# Substitutions at an antibody interface with a HutD family protein

The target was a HutD family protein from Rhodococcus: MPTPIEIVHHEDRTRVPWKNGAGFTEEIAVDDAWRISVADLGADPTLFSAFAGRARVFTVIGDFGVTFEIDGQPTSIAPLEPFPFDGALTPTCVPDGPTKAFNIMVDDASRAATVQRVDLTEQSVTTDPDAVTAVYVHLGRAGDAGPGDCLLVRHESIEIAGTATVLVAVIREIRHRMPEATAEQAPASH

The starting binder was an antibody Fv: VH: QVQLVQSGAEVKKPGASVKVSCKGSGYTFTAYYMHWVRQAPGQRLEWIGEIRPKDGEPYYNQKFKGRVTLTVDISASTAYMELSSLRSEDTAVYYCARSPYIPGYFAPFSVWGQGTLVTVSS VL: DVVMTQSPLSLPVTPGEPASISCRSSQSAKFNGFPNGLNWYLQKPGQSPQLLIYGVSKRASGVPDRFSGSGSGTDFTLKISRVEAEDVGVYYCMQTNDTSDTFGQGTKVEIK

Backbone model:
């Protein structure tokens, strides 16, 4: 029987160069509607590619933070501080030094996503059976997953425990504030 | 610089309509939600609704549904709020405000327009 | 409907002293099933509101570190560790949920 927890070990990931040649991405998991990855960033300013129709959450997992320049406005992003933005934007990323990022991209018409820093020594994480949950281990261990590894749970309710600092990414279907202007309005009853 | 510049003050009679504009500049207009918020004299801020410029889809506070229409003109980077069947209690300063709307995240109203006073009196 | 209740509604302060503003929601904030939907705004006299704190505890760009936010569930607090003259104005909390954005009544902070 397959285990409800998949571990994506950092040494097993495939590096994929960016289209612009300025860096590399390693996929953790991918679906038609979402992608979870780690990017290797250099120390030089780099313009990010646009991914229209996607929402992104960018989290620094290396030792050096970055500054995003969006429309001429700088925003400092510290390590382990999740930063969500519309994928149509093309920030210039200015690292303080060579670093890495944990990236979530989702189809913004059908999916919602968050990333949260959690200290597992202070609390466990219970996954939502209505969601895909990725637990990226930054420091310490969660079961058989060590630093750089990612636990993946798809639509199961599982308790994740350990002695670790983790990033918890949760991806689920959008359920609120849906556009009302669809061509087929709900009938009065069913 | 990122700016939201609203149309000027309006004086209207009860039963009329008003349309307030909000022009965004210095940023990618379609990458952010536009919200509308009002403040009657001496009262709290009150959220009217939001619109997604990239698809023009509005969502309204139920209190205003049926009287308010939110639209955008992407080519002009401008959002509009139209309020119909005006009453004296609609006298307020009306603000536009943008937020990054990322599904799953709170979207703070990070940039605000200067406000448009709408006065409804007989 | 969500009801947001701020306390106090009026807060006269002496410069250099701390200040604390409470915000309580009738419902826990959830947005797409995710918690933590509380922001704080300052409206200085004659100005539009400006963002101070978002996501309960995160300071907006340019906001001094004397401002801090905390709380969870239905109870939230904004603290100013040492009030300065430029901090006068009306402070609003705002909660986001699946159906609405809702502001508190406001807390007017003014110098004694």

Binder residues carry the prefix H: (heavy chain) or L: (light chain), and target residues have none. Numbering runs sequentially along each chain and follows no antibody scheme. All structures and binding effects came from computation, and none was measured.

The site spanned several strands and adjoining loops. CDR-H3 lay across Pro84–Asp86 and Ala112–Val115, CDR-H1 met Asp71 and Leu89, and H:Lys54 paired with Asp86 and Asp108. Both chains gathered around Arg177.

## The heavy-chain loops around Asp86

Once H:Y101N was introduced, the predicted interaction strengthened. In CDR-H3, H:Tyr101 had lacked a stable partner, whereas asparagine hydrogen-bonded to Asp86. Its short amide probably suited this acidic surface, although L:Phe31 lost contact with Arg177. This mutant became the running best.

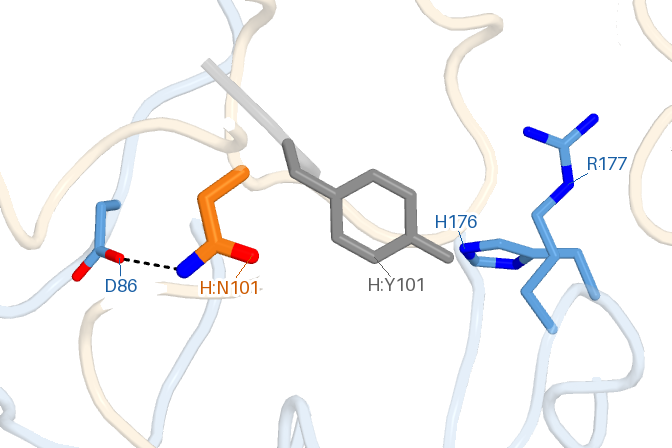
H:Y101N is shown with the old side chain in gray, the new in orange, and target residues Asp86, His176 and Arg177 in blue. Only one of the repeated predictions is pictured each time, with dashes for its possible hydrogen bonds; the text follows the consensus of the predictions, so the two can differ.

H:Y27K with H:R52L rendered the binder less potent in the prediction. Position H:27 in CDR-H1 only grazed Asp71 before and after, while leucine in CDR-H2 gave up arginine's marginal contact with Asp108. Hydrogen bonds from the H:Thr28 backbone to Asp71 and from L:Asn32 to His176 also disappeared. Removing a positive charge near Asp108 may have contributed, and the pair was discarded.

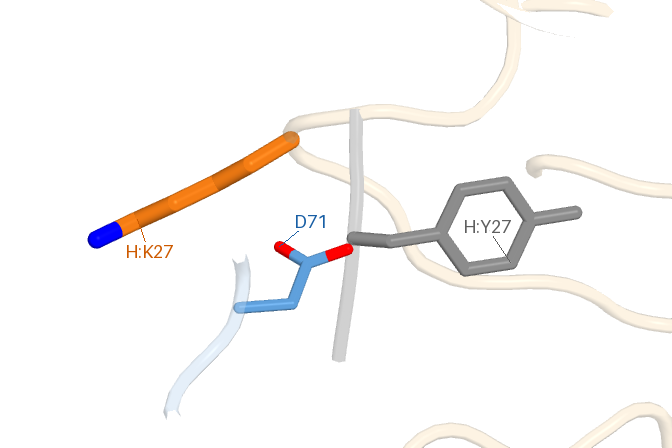
H:Y27K is shown beside Asp71, with the old binder laid onto the new pose.

For H:I102V with H:P108G, both in CDR-H3, the computed change in binding was an increase. Valine kept isoleucine's contacts with Pro84 and Phe85 and added Ala55, suggesting a closer fit for the smaller side chain. Position H:108 made no lasting contact in either form, but glycine may have relaxed the loop. Both were carried forward, their contributions unresolved.

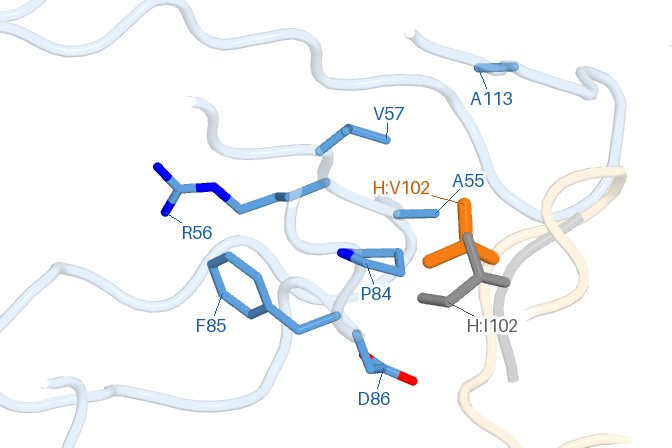
H:I102V is shown among Ala55, Pro84, Phe85 and their neighbors.

Reverting two positions with H:N101Y and H:V102I was predicted to be an impairment. Tyrosine rested against Asp108 but lacked the hydrogen bonds that asparagine by then made to Asp86 and Asp108. Isoleucine lost Ala55, and H:Pro103 lost its backbone hydrogen bond with Ala113. H:Gly108 alone thus appeared insufficient, and the running best stood.

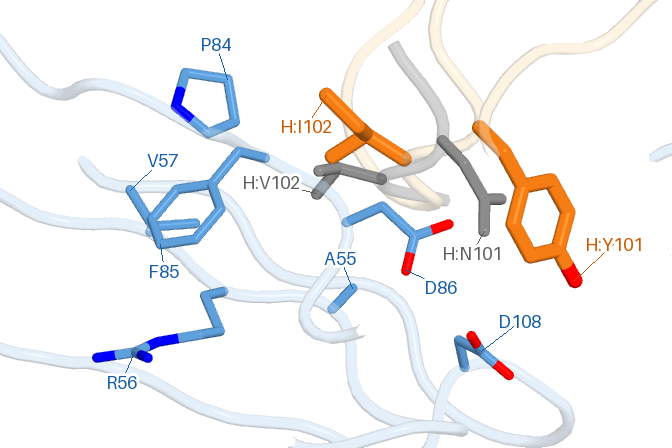
H:N101Y and H:V102I are shown with target residues including Ala55, Pro84, Asp86 and Asp108.

## The Arg177 loop and the Leu89 edge

Under L:D101S, modelled binding was essentially unaffected. Serine in CDR-L3 removed a salt bridge to Arg177 and formed nothing in its place. The arginine's other partners, including H:Glu50, may have sufficed. The substitution was not retained.

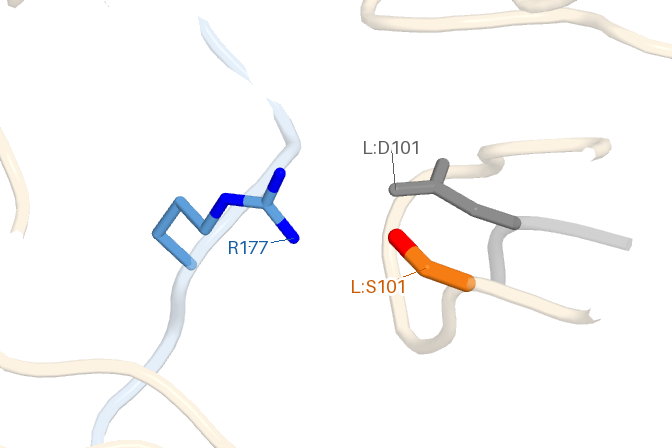
L:D101S is shown beside Arg177.

With H:A31N in place, the computed interaction weakened. Alanine in CDR-H1 had nestled against Asp86 and Leu89, which asparagine merely brushed, and H:Thr28 lost its hold on Asp71 and Leu89. The larger side chain probably displaced the loop. New light-chain hydrogen bonds to Pro74, Thr75 and Pro82 did not compensate, so alanine stayed.

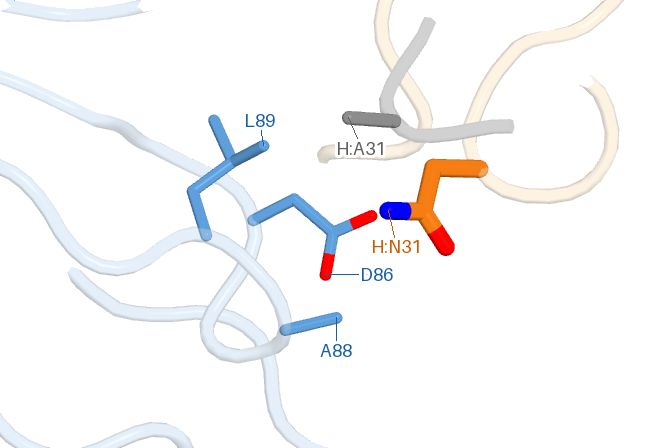
H:A31N is shown with Asp86, Ala88 and Leu89.

H:Y59F made the design a weaker predicted binder. This CDR-H2 tyrosine had lain against His176 and Arg177 and hydrogen-bonded to the histidine. Phenylalanine contacted Arg177 and Met178 but lacked that bond, suggesting that the hydroxyl mattered. Tyrosine was kept.

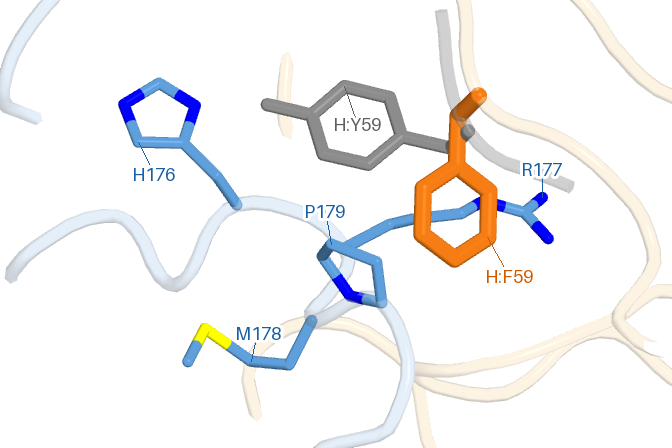
H:Y59F is shown along His176, Arg177, Met178 and Pro179.

The computed change in binding for H:T30K was negligible. Threonine and lysine alike only skimmed Asp86 from CDR-H1, so the added charge produced no salt bridge. H:Pro103 gained contact with His176, but the running best was unchanged.

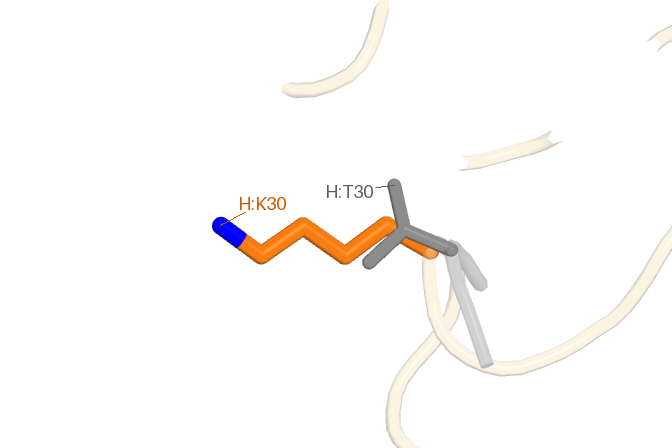
H:T30K is shown with no target residue near enough to be drawn.

H:A31E with L:N97D was a large predicted impairment and was rejected. Glutamate traded alanine's contacts for one with Ala88 and brought a negative charge close to Asp86, while H:Thr28 again lost Asp71 and Leu89. In CDR-L3, position L:97 kept its backbone hydrogen bond to Arg177. Bulk and repulsion at H:31 were therefore the likelier causes, although neither substitution was tested alone.

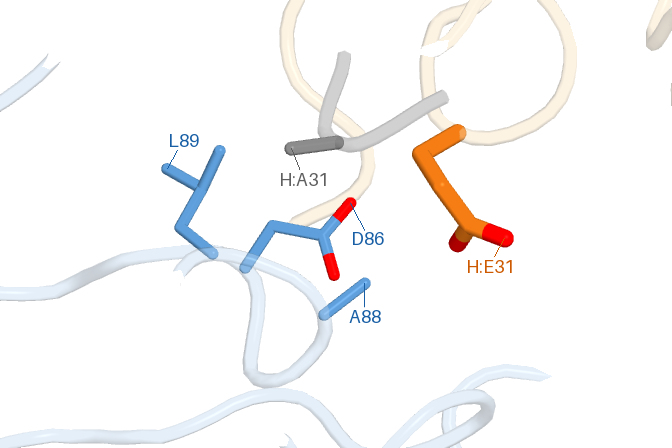
H:A31E is shown with Asp86, Ala88 and Leu89.

## The central strands and their acidic border

Under H:F106P, predicted binding was better. Phenylalanine had made no persistent contact and proline only approached Thr114, so the contacts explained little. Proline restricts the backbone and may have steadied CDR-H3 in its bound shape. This mutant became the running best.

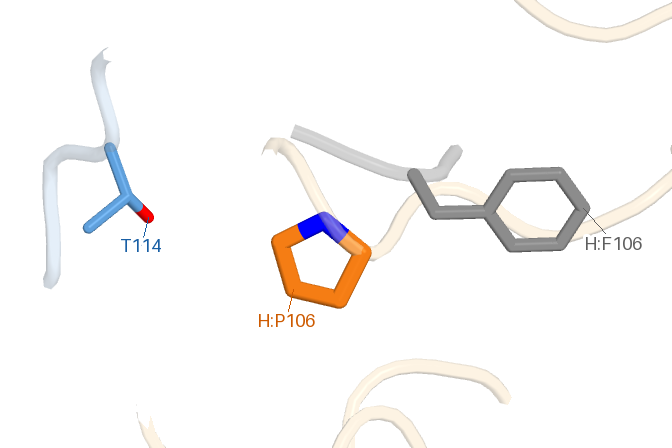
H:F106P is shown beside Thr114.

Once H:G104M was introduced, the modelled interaction weakened. Glycine had made only glancing contacts, whereas methionine pressed against Val57, Pro84, Ala113 and Thr114. However, H:Val102 lost Ala55, and H:Pro103 lost both Asp108 and its backbone hydrogen bond with Ala113. The added bulk apparently unseated its CDR-H3 neighbors, and despite new polar contacts elsewhere, glycine was retained.

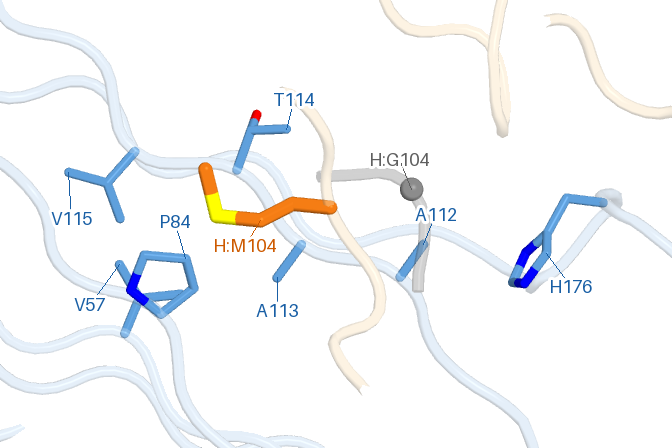
H:G104M is shown with target residues including Val57, Pro84, Ala113 and Thr114.

H:A31V rendered the binder far less potent by prediction. Valine preserved alanine's contacts with Asp86 and Leu89, but H:Thr28 left Leu89, H:Arg52 lost a hydrogen bond to the Asp108 backbone, and H:Lys54 lost its salt bridge to Asp86. Since polar, acidic and hydrophobic replacements had all accompanied losses, size seemed the common problem. Alanine again stayed.

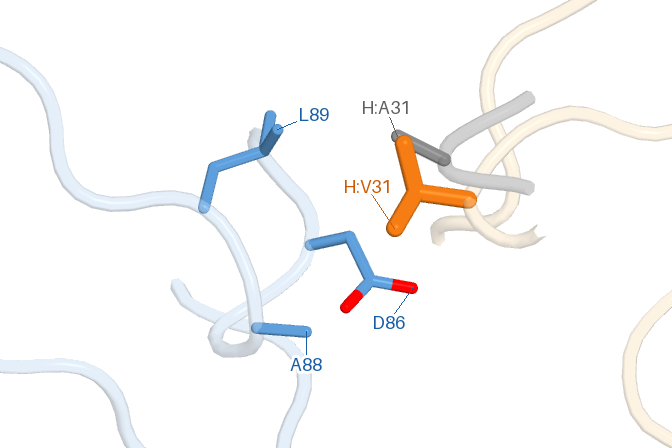
H:A31V is shown with Asp86, Ala88 and Leu89.

For H:K54A with L:T96S, computed binding decreased. Alanine in CDR-H2 removed the salt bridges to Asp86 and Asp108, and H:Asn101 also lost its hydrogen bond to Asp108. Position L:96 in CDR-L3 remained at the fringe of Arg177. The missing positive charge was the more plausible cause, and neither substitution was kept.

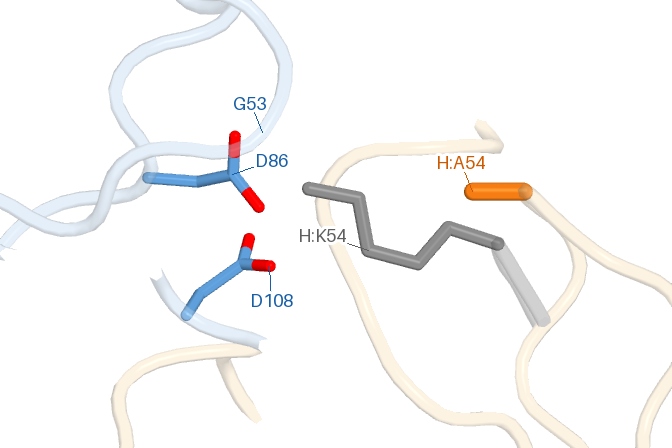
H:K54A is shown with Gly53, Asp86 and Asp108.

H:V102L with L:G33I amounted to a severe impairment in the model. Leucine retained Pro84 and Phe85 but lost Ala55, as isoleucine had at that position. In CDR-L1, replacing glycine removed faint contacts with Asp128 and Arg172. These modest changes did not explain so large an effect, although a branched residue at L:33 could have strained the loop. The running best stood.

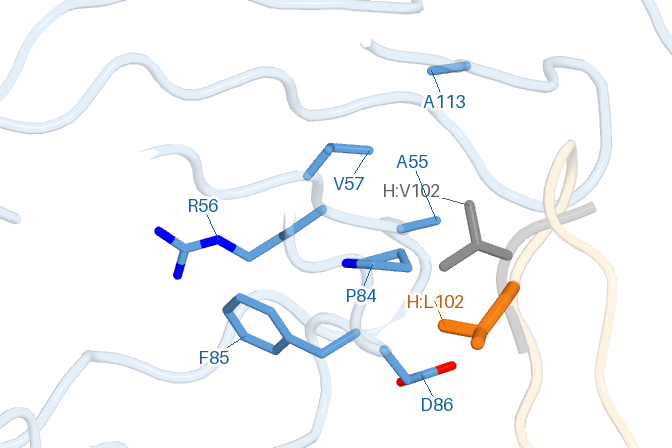
H:V102L is shown among Ala55, Pro84, Phe85 and their neighbors.

## The light chain around Arg175

Under L:N32Y with L:D98E, binding was predicted to be better. In CDR-L1, asparagine had contacted Ala112 and hydrogen-bonded with Arg172 and Arg175, whereas tyrosine only brushed Asp128 and Arg175. In CDR-L3, glutamate exchanged aspartate's backbone hydrogen bond with Arg177 for packing and a salt bridge with Arg175. That ion pair may have outweighed the losses, but the substitutions were not separated. Both were carried forward.

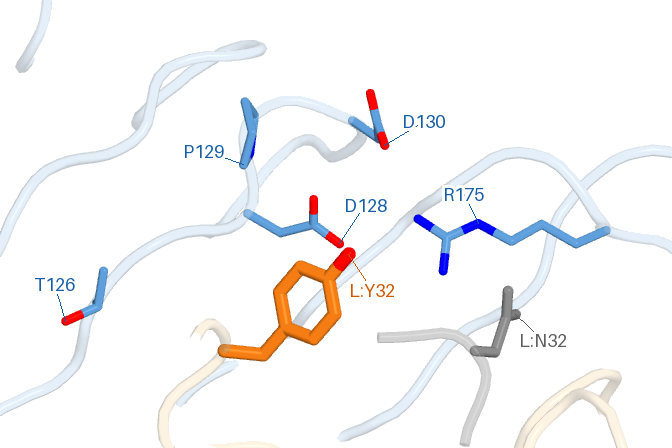
L:N32Y is shown with target residues including Asp128 and Arg175, with the old binder laid onto the new pose.

Once H:Y32F and L:E98D were introduced, the predicted interaction persisted at about the same strength. Phenylalanine in CDR-H1 lost tyrosine's light touch on Leu89, while aspartate kept the Arg175 salt bridge without the packing. The pose shifted: L:Lys58 left Glu81, L:Phe31 met Arg177, and L:Asn36 hydrogen-bonded to Gln116. Either acid thus seemed able to serve Arg175 in this background, and the mutant was not adopted.

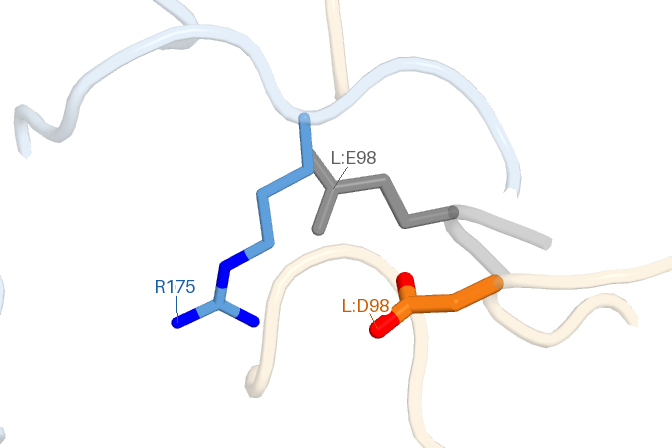
L:E98D is shown beside Arg175, with the old binder laid onto the new pose.

## The interface as a whole

The best design overall had the sequence: VH: QVQLVQSGAEVKKPGASVKVSCKGSGYTFTAYYMHWVRQAPGQRLEWIGEIRPKDGEPYYNQKFKGRVTLTVDISASTAYMELSSLRSEDTAVYYCARSPNVPGYPAGFSVWGQGTLVTVSS VL: DVVMTQSPLSLPVTPGEPASISCRSSQSAKFYGFPNGLNWYLQKPGQSPQLLIYGVSKRASGVPDRFSGSGSGTDFTLKISRVEAEDVGVYYCMQTNETSDTFGQGTKVEIK

It carried H:Y101N, H:I102V, H:F106P, H:P108G, L:N32Y and L:D98E. Its predicted binding was far better than that of the starting Fv, and its interface was modelled with confidence.

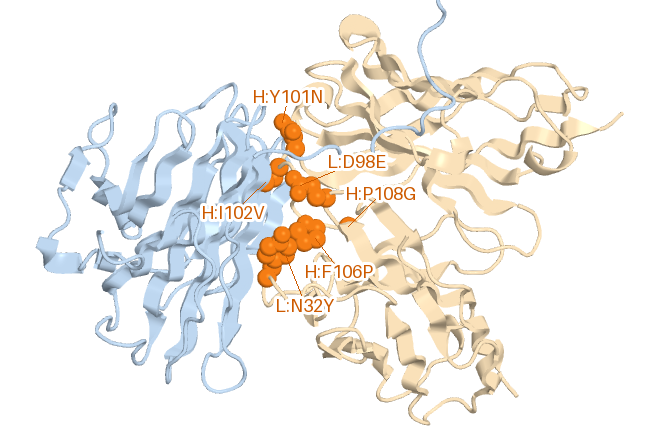
The final complex is shown with the target in pale blue, the binder in pale orange, and side chains that differ from the start as orange spheres.

The predictions favored a closely fitted CDR-H3: a short hydrogen-bond donor at H:101 for Asp86 and Asp108, valine at H:102 against Ala55, Pro84 and Phe85, and an undisturbed backbone bond between H:Pro103 and Ala113. The ring of H:Tyr105 covered Val57, Pro84 and Thr114, with glycine preferred before it and proline after it.

Around this core, the favored designs kept a positive H:Lys54 by the two aspartates, a small H:Ala31 that left H:Thr28 against Asp71 and Leu89, and the hydroxyl of H:Tyr59. Acidic side chains at H:50 and L:98 met Arg177 and Arg175, respectively, although the one at L:101 appeared dispensable. The predictions argued against added bulk at H:31 or H:104 and, less directly, against larger residues at H:102 or a negative charge beside Asp86. New contacts did not pay when they displaced those of neighboring residues.